Nanobody variants against ferrous iron transport protein A

The target was ferrous iron transport protein A from Bifidobacterium: MALPRQIPSGARVVVRVIEGVDPADGRTKFRDFVGHVLAWDGRTLELSRDAAANGSRPQQRVSIDADTIATLKPVPERPRVRP

The starting binder was a 126-residue nanobody: EVQLVESGGGVVQPGGSLRLSCAASGFPIGLYAMRWYRQAAGIERELIASIRYLDLTDYVDSVKGRFTISRDNSENTMYLQMNSLRAEDTGLYYCARRDFKGYHINRPPPPAKVYWGQGTLVTVSS

A model of the two together, with the target as the first chain:
């Protein structure tokens, strides 16, 4: 489960982060971000989070503390869609 | 009030073992990323081991296979088991808690806030 030392800028990844513990049932809450890596220094992941496909949320810049990352995996690029 | 108290340091011969403890108070240790650092004379503190939520661990290469970080949430205490000690392991060993912020959207993260213990001295001498 060790995080990689190097992640190329521009790589598309899914990052699952630990958001906390649900107070009602004690279960761990997670949140997933999908996007392109802007920077990784081993302590902070800077991610250009993809806009929601349905348009409900724009692209976001997300700064993620490595200590909260549960998983980080490469994912394929979205298929190209022409307007 | 957050407090961290290290113990278990001492003088040991090369090849020996020590187990360090970090007793935490003022917060539940299992919810936070916790770390061990060491500082040799004249050098900046060096992160050597981390334990994160769900007891996920990470180590710098120089201690992998020799040091083991763990914690006991019922005792609110973190440990560092150090085996196969070498002269270059000599230094002050600190436990630390990082603030749990997770992520920040469309803004830079604030500077990391770290709570430190006072340190426990490990001396490895032949």

The site centred on the target strand from Gln60 to Asp65 and the short helix after it, which carries Asp67 and Thr68. Alongside lay a largely hydrophobic surface formed by target Val17, Ile18, Phe30 and Phe33, with the target's N-terminus at one edge. Every shift in binding described here, like every structure, was computed and never checked by experiment. Numbering is sequential along each chain and follows no antibody scheme, and swapped residues are always the binder's.

1. The first design combined Arg52→Ile in CDR2 with Pro109→Ser in CDR3. Arg52 had hydrogen-bonded to the backbone of target Ile69, and Pro109 had rested on target Ser63. The result was a looser predicted binder than the start, which remained the working design. No reliable binding mode emerged; a lost hydrogen bond or a more flexible loop could have been responsible.

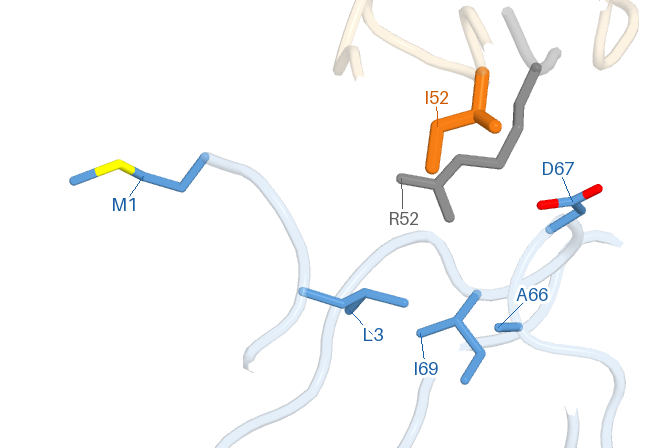
Arg52→Ile near target Asp67 and Ile69, with the old side chain gray, the new one orange and target residues blue. Dashes in these pictures mark polar contacts in a single prediction; the text follows the consensus of the predictions, so the two can differ.

2. Next came Tyr103→Phe with Asn106→Asp, both in CDR3. Tyr103 had lain against target Val17, Phe33, Val62 and Ile64 and hydrogen-bonded to target Glu19 and Arg31, while Asn106 had paired with the backbone of target Arg61. Checked in silico, the pair looked like a wash. Phe103 kept the hydrophobic contacts without the hydrogen bonds, and Asp106 kept the pairing, suggesting that the tyrosine hydroxyl added little.

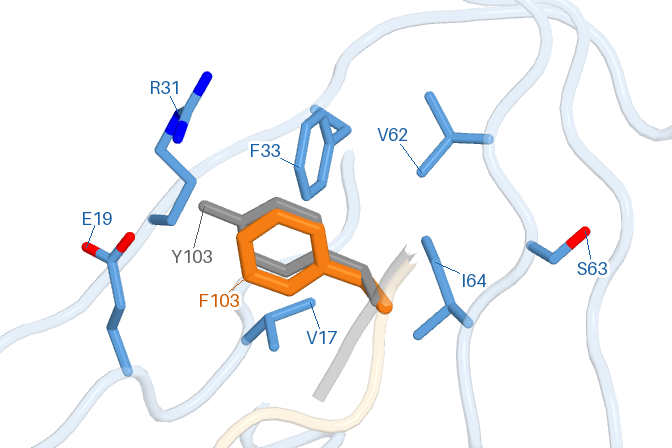
Tyr103→Phe among target Val17, Glu19, Arg31 and Phe33.

3. Tyr103→Val put a small branched side chain in place of the ring on that same patch. The binder ended up, by prediction, binding about as well as before. Valine still reached target Val17, Phe33 and Ile64, so modest hydrophobic cover was apparently enough.

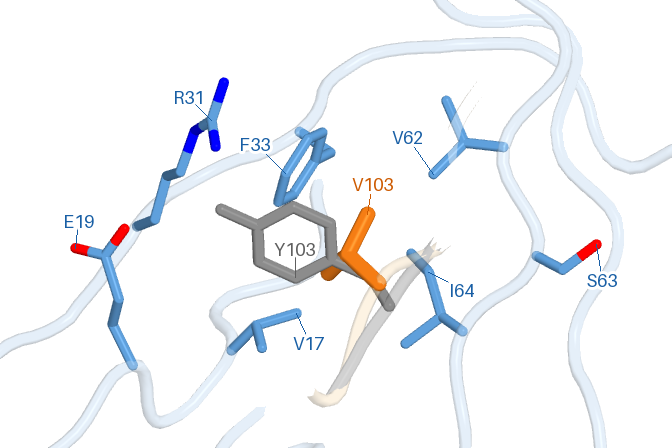
Tyr103→Val with target Val17, Phe33 and Ile64.

4. Tyr103→Trp put a larger ring where tyrosine had bonded to target Glu19 and Arg31. When it was introduced into the working design, computed binding was essentially unchanged. Tryptophan kept a hydrogen bond to Glu19 and lay against target Arg31, Phe33, Val62 and Ile64. The patch seemed open enough to accept very different sizes.

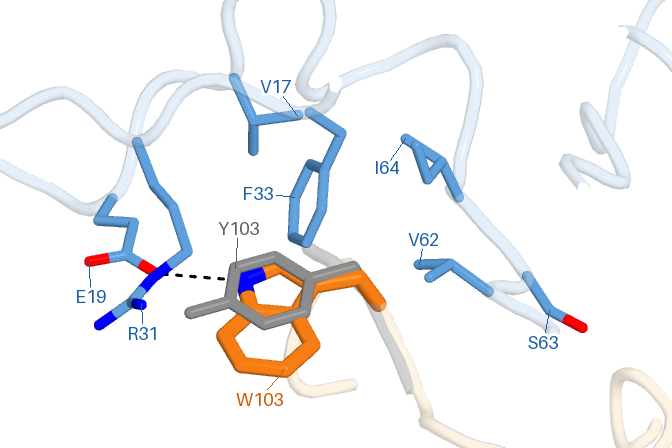
Tyr103→Trp with target Glu19, Arg31, Phe33 and Val62.

5. Ala33→Trp in CDR1 came with Tyr53→Asn in CDR2. Ala33 had sat against target Asp67, and Tyr53 against target Ile18. In the model, the pair seemed to hurt binding. The binder could not be placed with confidence, so crowding at Asp67 and loss of hydrophobic cover on Ile18 both remained possible causes.

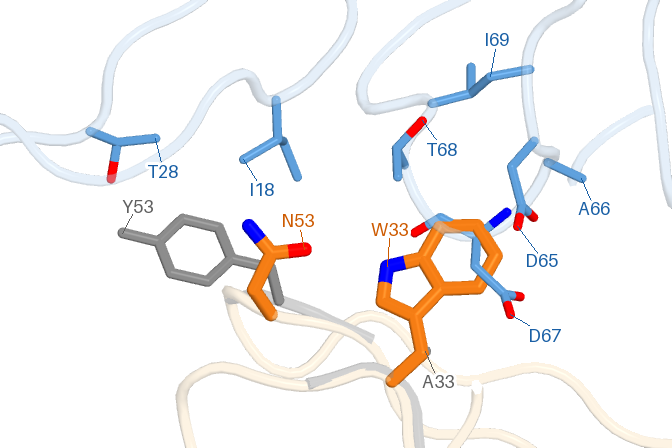
Tyr53→Asn and Ala33→Trp near target Ile18 and Asp67, with the variant laid onto the earlier design's pose.

6. Arg35→Glu reversed the charge of a CDR1 residue that had formed a salt bridge with target Asp67. Predicted affinity after the swap was reduced. There was no dependable complex to inspect, but a carboxylate facing Asp67 would probably turn attraction into repulsion.

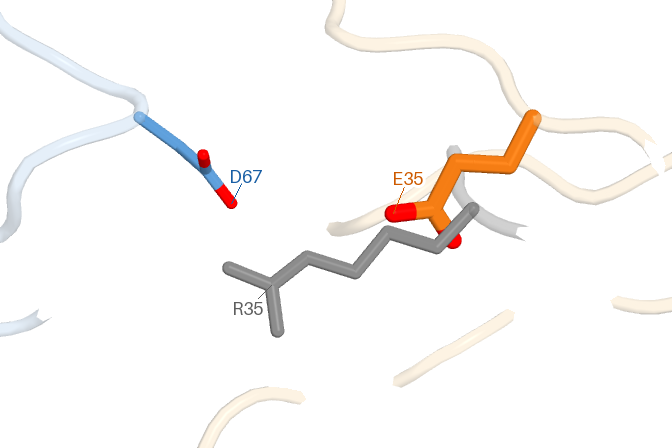
Arg35→Glu beside target Asp67.

7. Leu56→Gln changed a CDR2 residue that had touched target Met1. The resulting binder was predicted to be about as tight as the working design. Glutamine kept that contact and added a hydrogen bond to the backbone of target Ala70, perhaps gaining no more than it gave up in bonds to water.

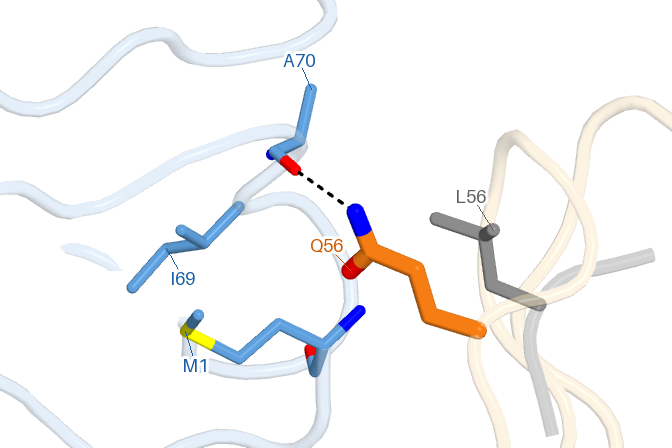
Leu56→Gln near target Met1, Ile69 and Ala70.

8. Leu56→Gly removed the side chain on target Met1, while Asp99→Ile changed a CDR3 residue with no consistent target partner. In silico, this looked like an even trade. Neither new residue held a contact with the target, which suggested that the touch on Met1 was dispensable.

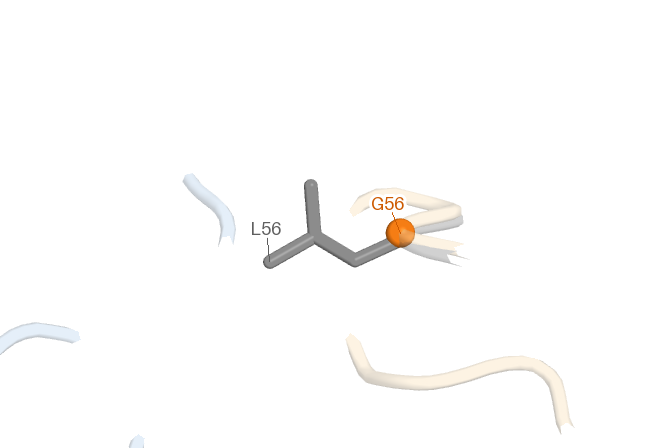
Leu56→Gly, with the old binder laid onto the new pose and no target residue near enough to draw.

9. Gly102→Asp and His104→Glu altered CDR3 residues whose backbones had paired with target Asp65 and Ser63, respectively; Gly102 had also bonded to target Thr68. The binder ended up binding worse in the prediction, and its placement was uncertain. Added negative charge near Asp65 was a plausible cause, as was the loss of glycine's backbone freedom.

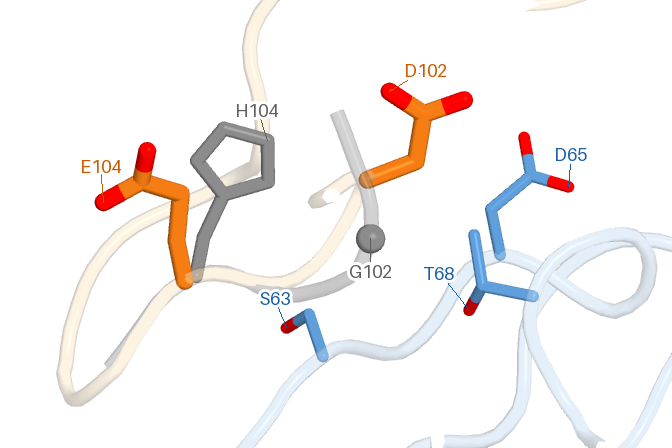
Gly102→Asp and His104→Glu along target Ser63, Asp65 and Thr68.

10. Tyr53→Leu with Tyr103→Val replaced the rings on target Ile18 and on the patch around target Phe33. With both introduced, modelled binding stayed essentially the same, and the start was still the working design. Leu53 kept Ile18, and Val103 met target Val17, Phe33, Val62 and Ile64, so aliphatic side chains appeared adequate at both places. Binder Arg35 also came near the like-charged target Arg43.

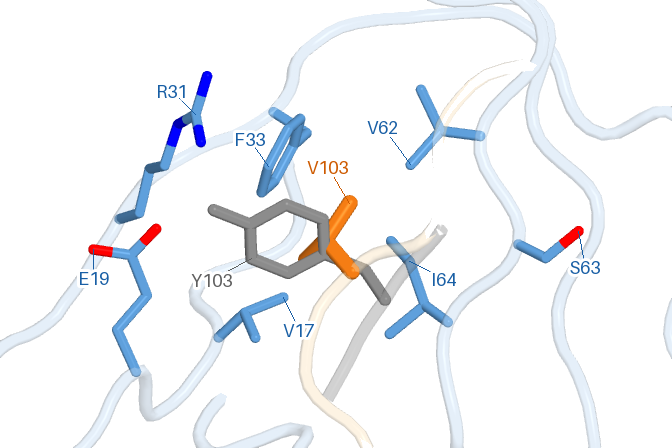
Tyr103→Val among target Val17, Phe33, Val62 and Ile64.

11. Arg52→Glu was paired with Arg107→Tyr in CDR3. Arg52 had bonded to the backbone of target Ile69, whereas Arg107 had only grazed target Ser63. By computation, the swaps seemed to harm binding, and no trustworthy arrangement was found. Glutamate cannot donate a hydrogen bond to a backbone carbonyl and would sit near target Asp67, making position 52 the likelier cause, though it was never changed alone.

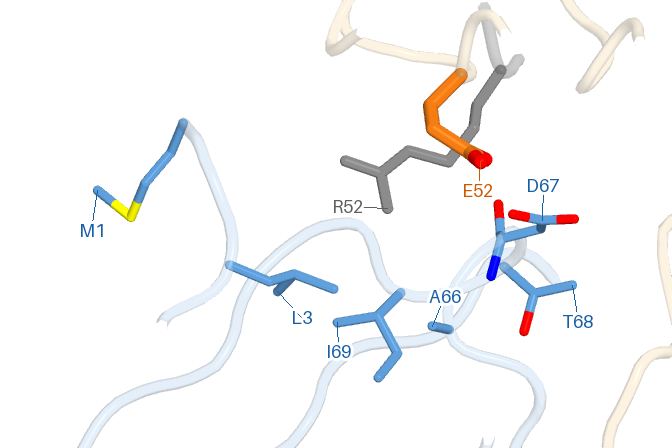
Arg52→Glu near target Ala66, Asp67 and Ile69.

12. Leu56→Ile came with Phe100→His in CDR3. Leu56 had touched target Met1, and Phe100 had leaned on target Ile18 and Thr68. Predicted affinity improved, and this became the working design. His100 hydrogen-bonded to target Asp65, Ile56 reached target Ala2 as well as Met1, and binder Leu31 met target Thr28. A polar partner for Asp65 seemed the likelier explanation, given the earlier tolerance at position 56, but the swaps were not separated.

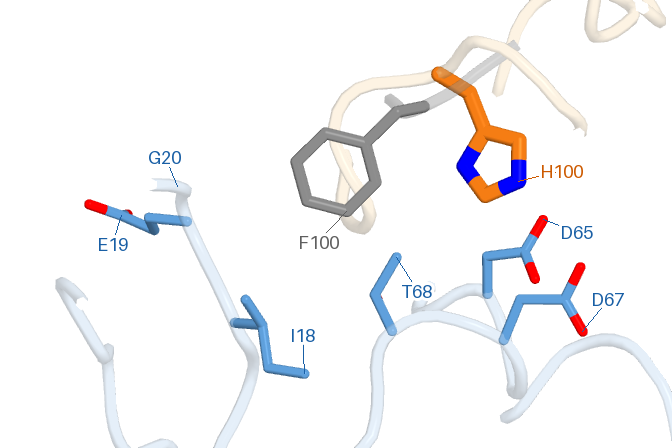
Phe100→His among target Ile18, Asp65 and Thr68.

13. Gly102→His was combined with Tyr103→Phe. The glycine backbone had bonded to target Asp65 and Thr68, and the tyrosine had covered the patch around target Phe33. The result was a far looser predicted binder than the working design, with no well-defined complex. Since Phe103 had been tolerated earlier, suspicion fell on the side chain added at 102, where the two backbones ran close together.

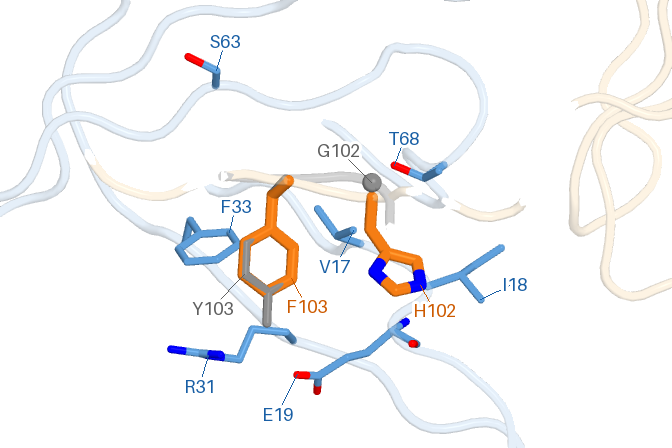
Tyr103→Phe and Gly102→His near target Ile18, Glu19, Phe33 and Thr68.

14. Tyr53→Leu was tried with His100→Asp. Tyr53 had by now been contacting target Ile18, Phe30 and Ala70, and His100 had bonded to target Asp65. Checked in silico, the pair looked like a large downgrade. Leu53 kept only Ile18, Asp100 made no lasting contact, and the recent contacts with target Thr28 and Ala2 disappeared. Leucine had been tolerated before, so repulsion between Asp100 and the target's Asp65 and Asp67 was the probable cause.

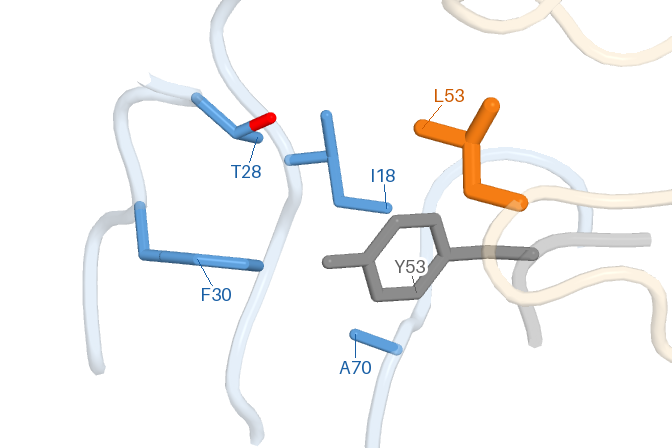
Tyr53→Leu with target Ile18, Thr28, Phe30 and Ala70.

15. Tyr103→Val and His104→Arg changed the ring on the target's Phe33 patch and the neighbour whose backbone had paired with target Ser63. The binder ended up with worse predicted binding. Arg104 kept the pairing and Val103 touched target Val17, Phe33 and Ile64, but binder Gly102 lost its bond to target Thr68. Valine alone had been neutral in the starting design, which pointed tentatively to the arginine or the combination.

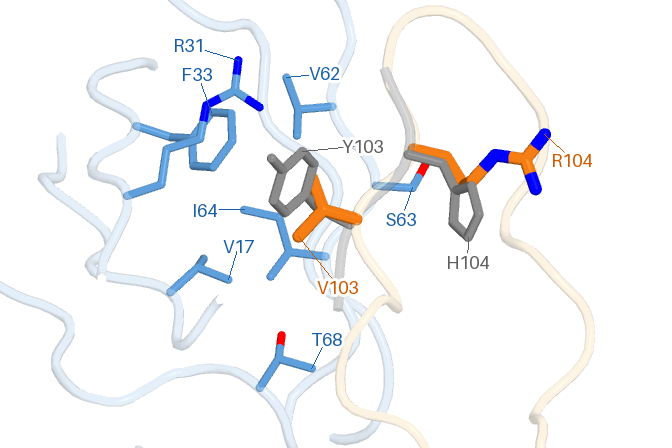
Tyr103→Val and His104→Arg near target Phe33, Ser63 and Thr68.

16. Lys101→Thr changed a CDR3 residue that had made no stable contact with the target. When it was introduced, predicted binding improved greatly, and the swap was carried forward. Thr101 hydrogen-bonded to target Asp65 through both backbone and side chain. Binder Arg52 gained bonds to the backbones of target Ala66 and Asp67, while binder Leu31 and Tyr53 shed some contacts. The short hydroxyl side chain probably fitted against Asp65 in a way that the long, flexible lysine could not, despite its favourable charge.

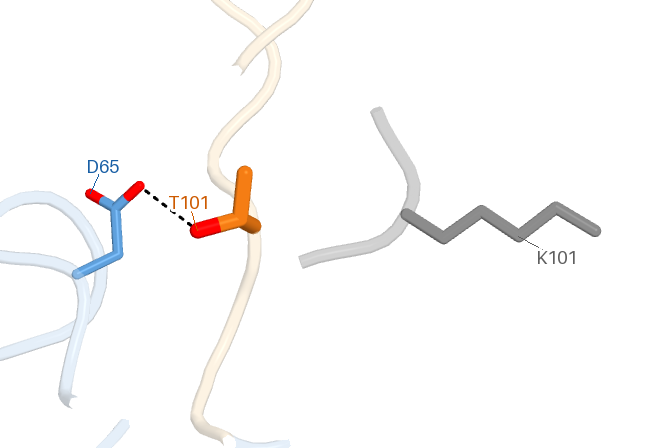
Lys101→Thr beside target Asp65, with the old binder laid onto the new pose.

17. Ile56→Arg came with Thr57→Ala in CDR2. Ile56 had been only brushing target Met1, Ala2, Ile69 and Ala70, and Thr57 had skimmed Ala2. In the model, the pair seemed to hurt binding. Arg56 bonded to the backbones of target Met1, Ile69 and Ala70, but binder Arg52 exchanged its backbone bonds to target Ala66, Asp67 and Ile69 for a salt bridge with Asp67. The new arginine may have displaced a better-placed one, although Ala57 could also have contributed.

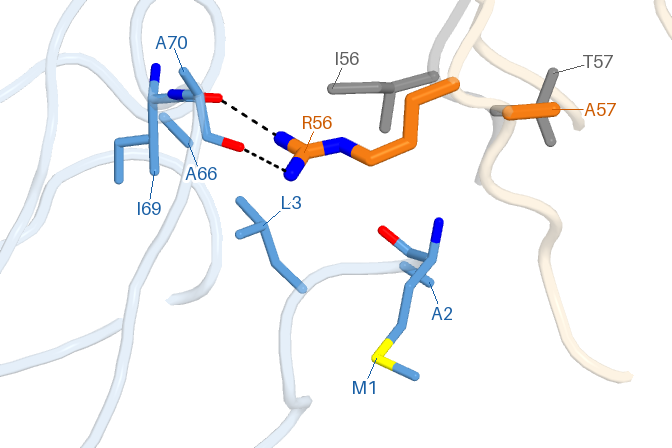
Ile56→Arg and Thr57→Ala near target Met1, Ala2, Ile69 and Ala70.

18. Tyr53→Leu was joined by Asp58→Gln in CDR2. Tyr53 had touched target Ile18 and hydrogen-bonded to target Thr28, and Asp58 had formed a salt bridge with target Arg5. Computed affinity improved, and both swaps entered the working design. Leu53 stayed on Ile18, Gln58 lay against target Ala2 and Leu3 and bonded to the Leu3 backbone, and binder Ile56 settled on target Ala70. A closer fit to the target's N-terminus may explain the gain, though neither swap was tested alone.

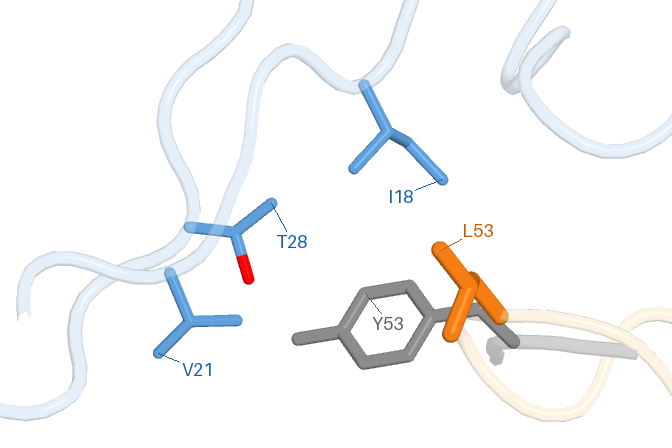
Tyr53→Leu near target Ile18, Val21 and Thr28.

19. Gly102→Tyr added a ring to the residue whose backbone had paired with target Asp65. The resulting binder was predicted to be looser than the working design, and the swap was dropped. Tyr102 kept the pairing and touched target Ile18, Glu19 and Thr68, but binder His100, Ile56 and Gln58 lost their packing against target Asp65, Ala70 and Ala2, respectively. The extra bulk probably shifted the binder on the site.

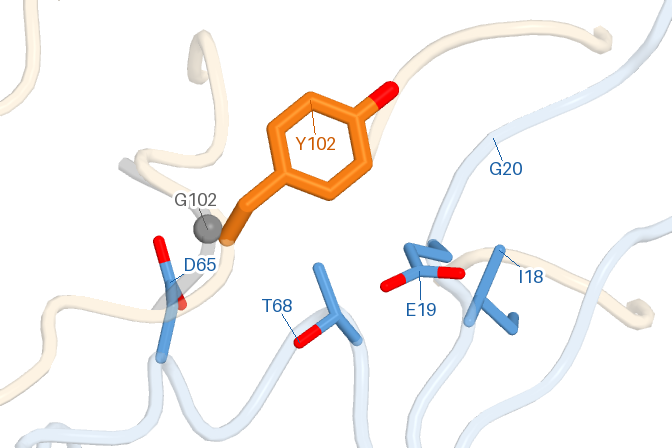
Gly102→Tyr among target Ile18, Glu19, Asp65 and Thr68.

The best overall was design 18, predicted to bind far better than the start and modelled with a confident interface. It carried Tyr53→Leu, Leu56→Ile, Asp58→Gln, Phe100→His and Lys101→Thr.

Its sequence was: EVQLVESGGGVVQPGGSLRLSCAASGFPIGLYAMRWYRQAAGIERELIASIRLLDITQYVDSVKGRFTISRDNSENTMYLQMNSLRAEDTGLYYCARRDHTGYHINRPPPPAKVYWGQGTLVTVSS

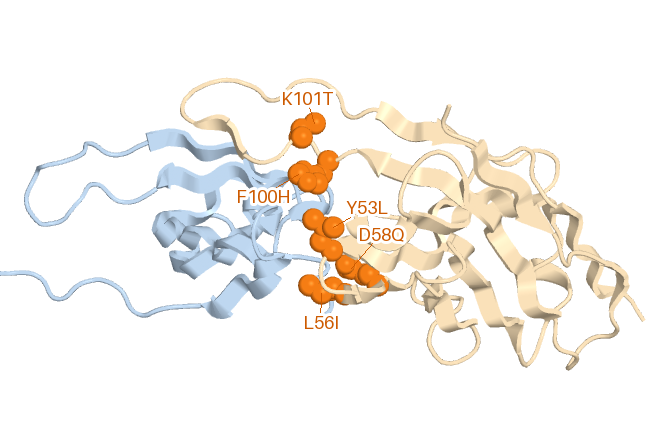
The whole final complex, with the target pale blue, the binder pale orange and the side chains that differ from the start as orange spheres.

Above all, the predictions favoured surrounding target Asp65 and Asp67 with positive charges and hydrogen-bond donors. Binder Arg35 and Arg98 supplied salt bridges, Arg52 held the target backbone around the helix, and His100 and Thr101 met Asp65, with threonine giving the clearest single gain. Binder residues 102, 104 and 106 paired with the target strand through their backbones, and every design that replaced Gly102 or His104 fared worse.

The hydrophobic positions were more forgiving in the models. Binder position 103 accepted aromatic residues or, in the starting background, valine, and position 53 covered target Ile18 with tyrosine or leucine. Near the target's N-terminus, binder position 56 tolerated several uncharged residues, and Gln58 was favoured in company with Leu53. The predictions argued against acidic residues facing the target's aspartates, any of the side chains tried at 102 and, less certainly, a second arginine competing with binder Arg52.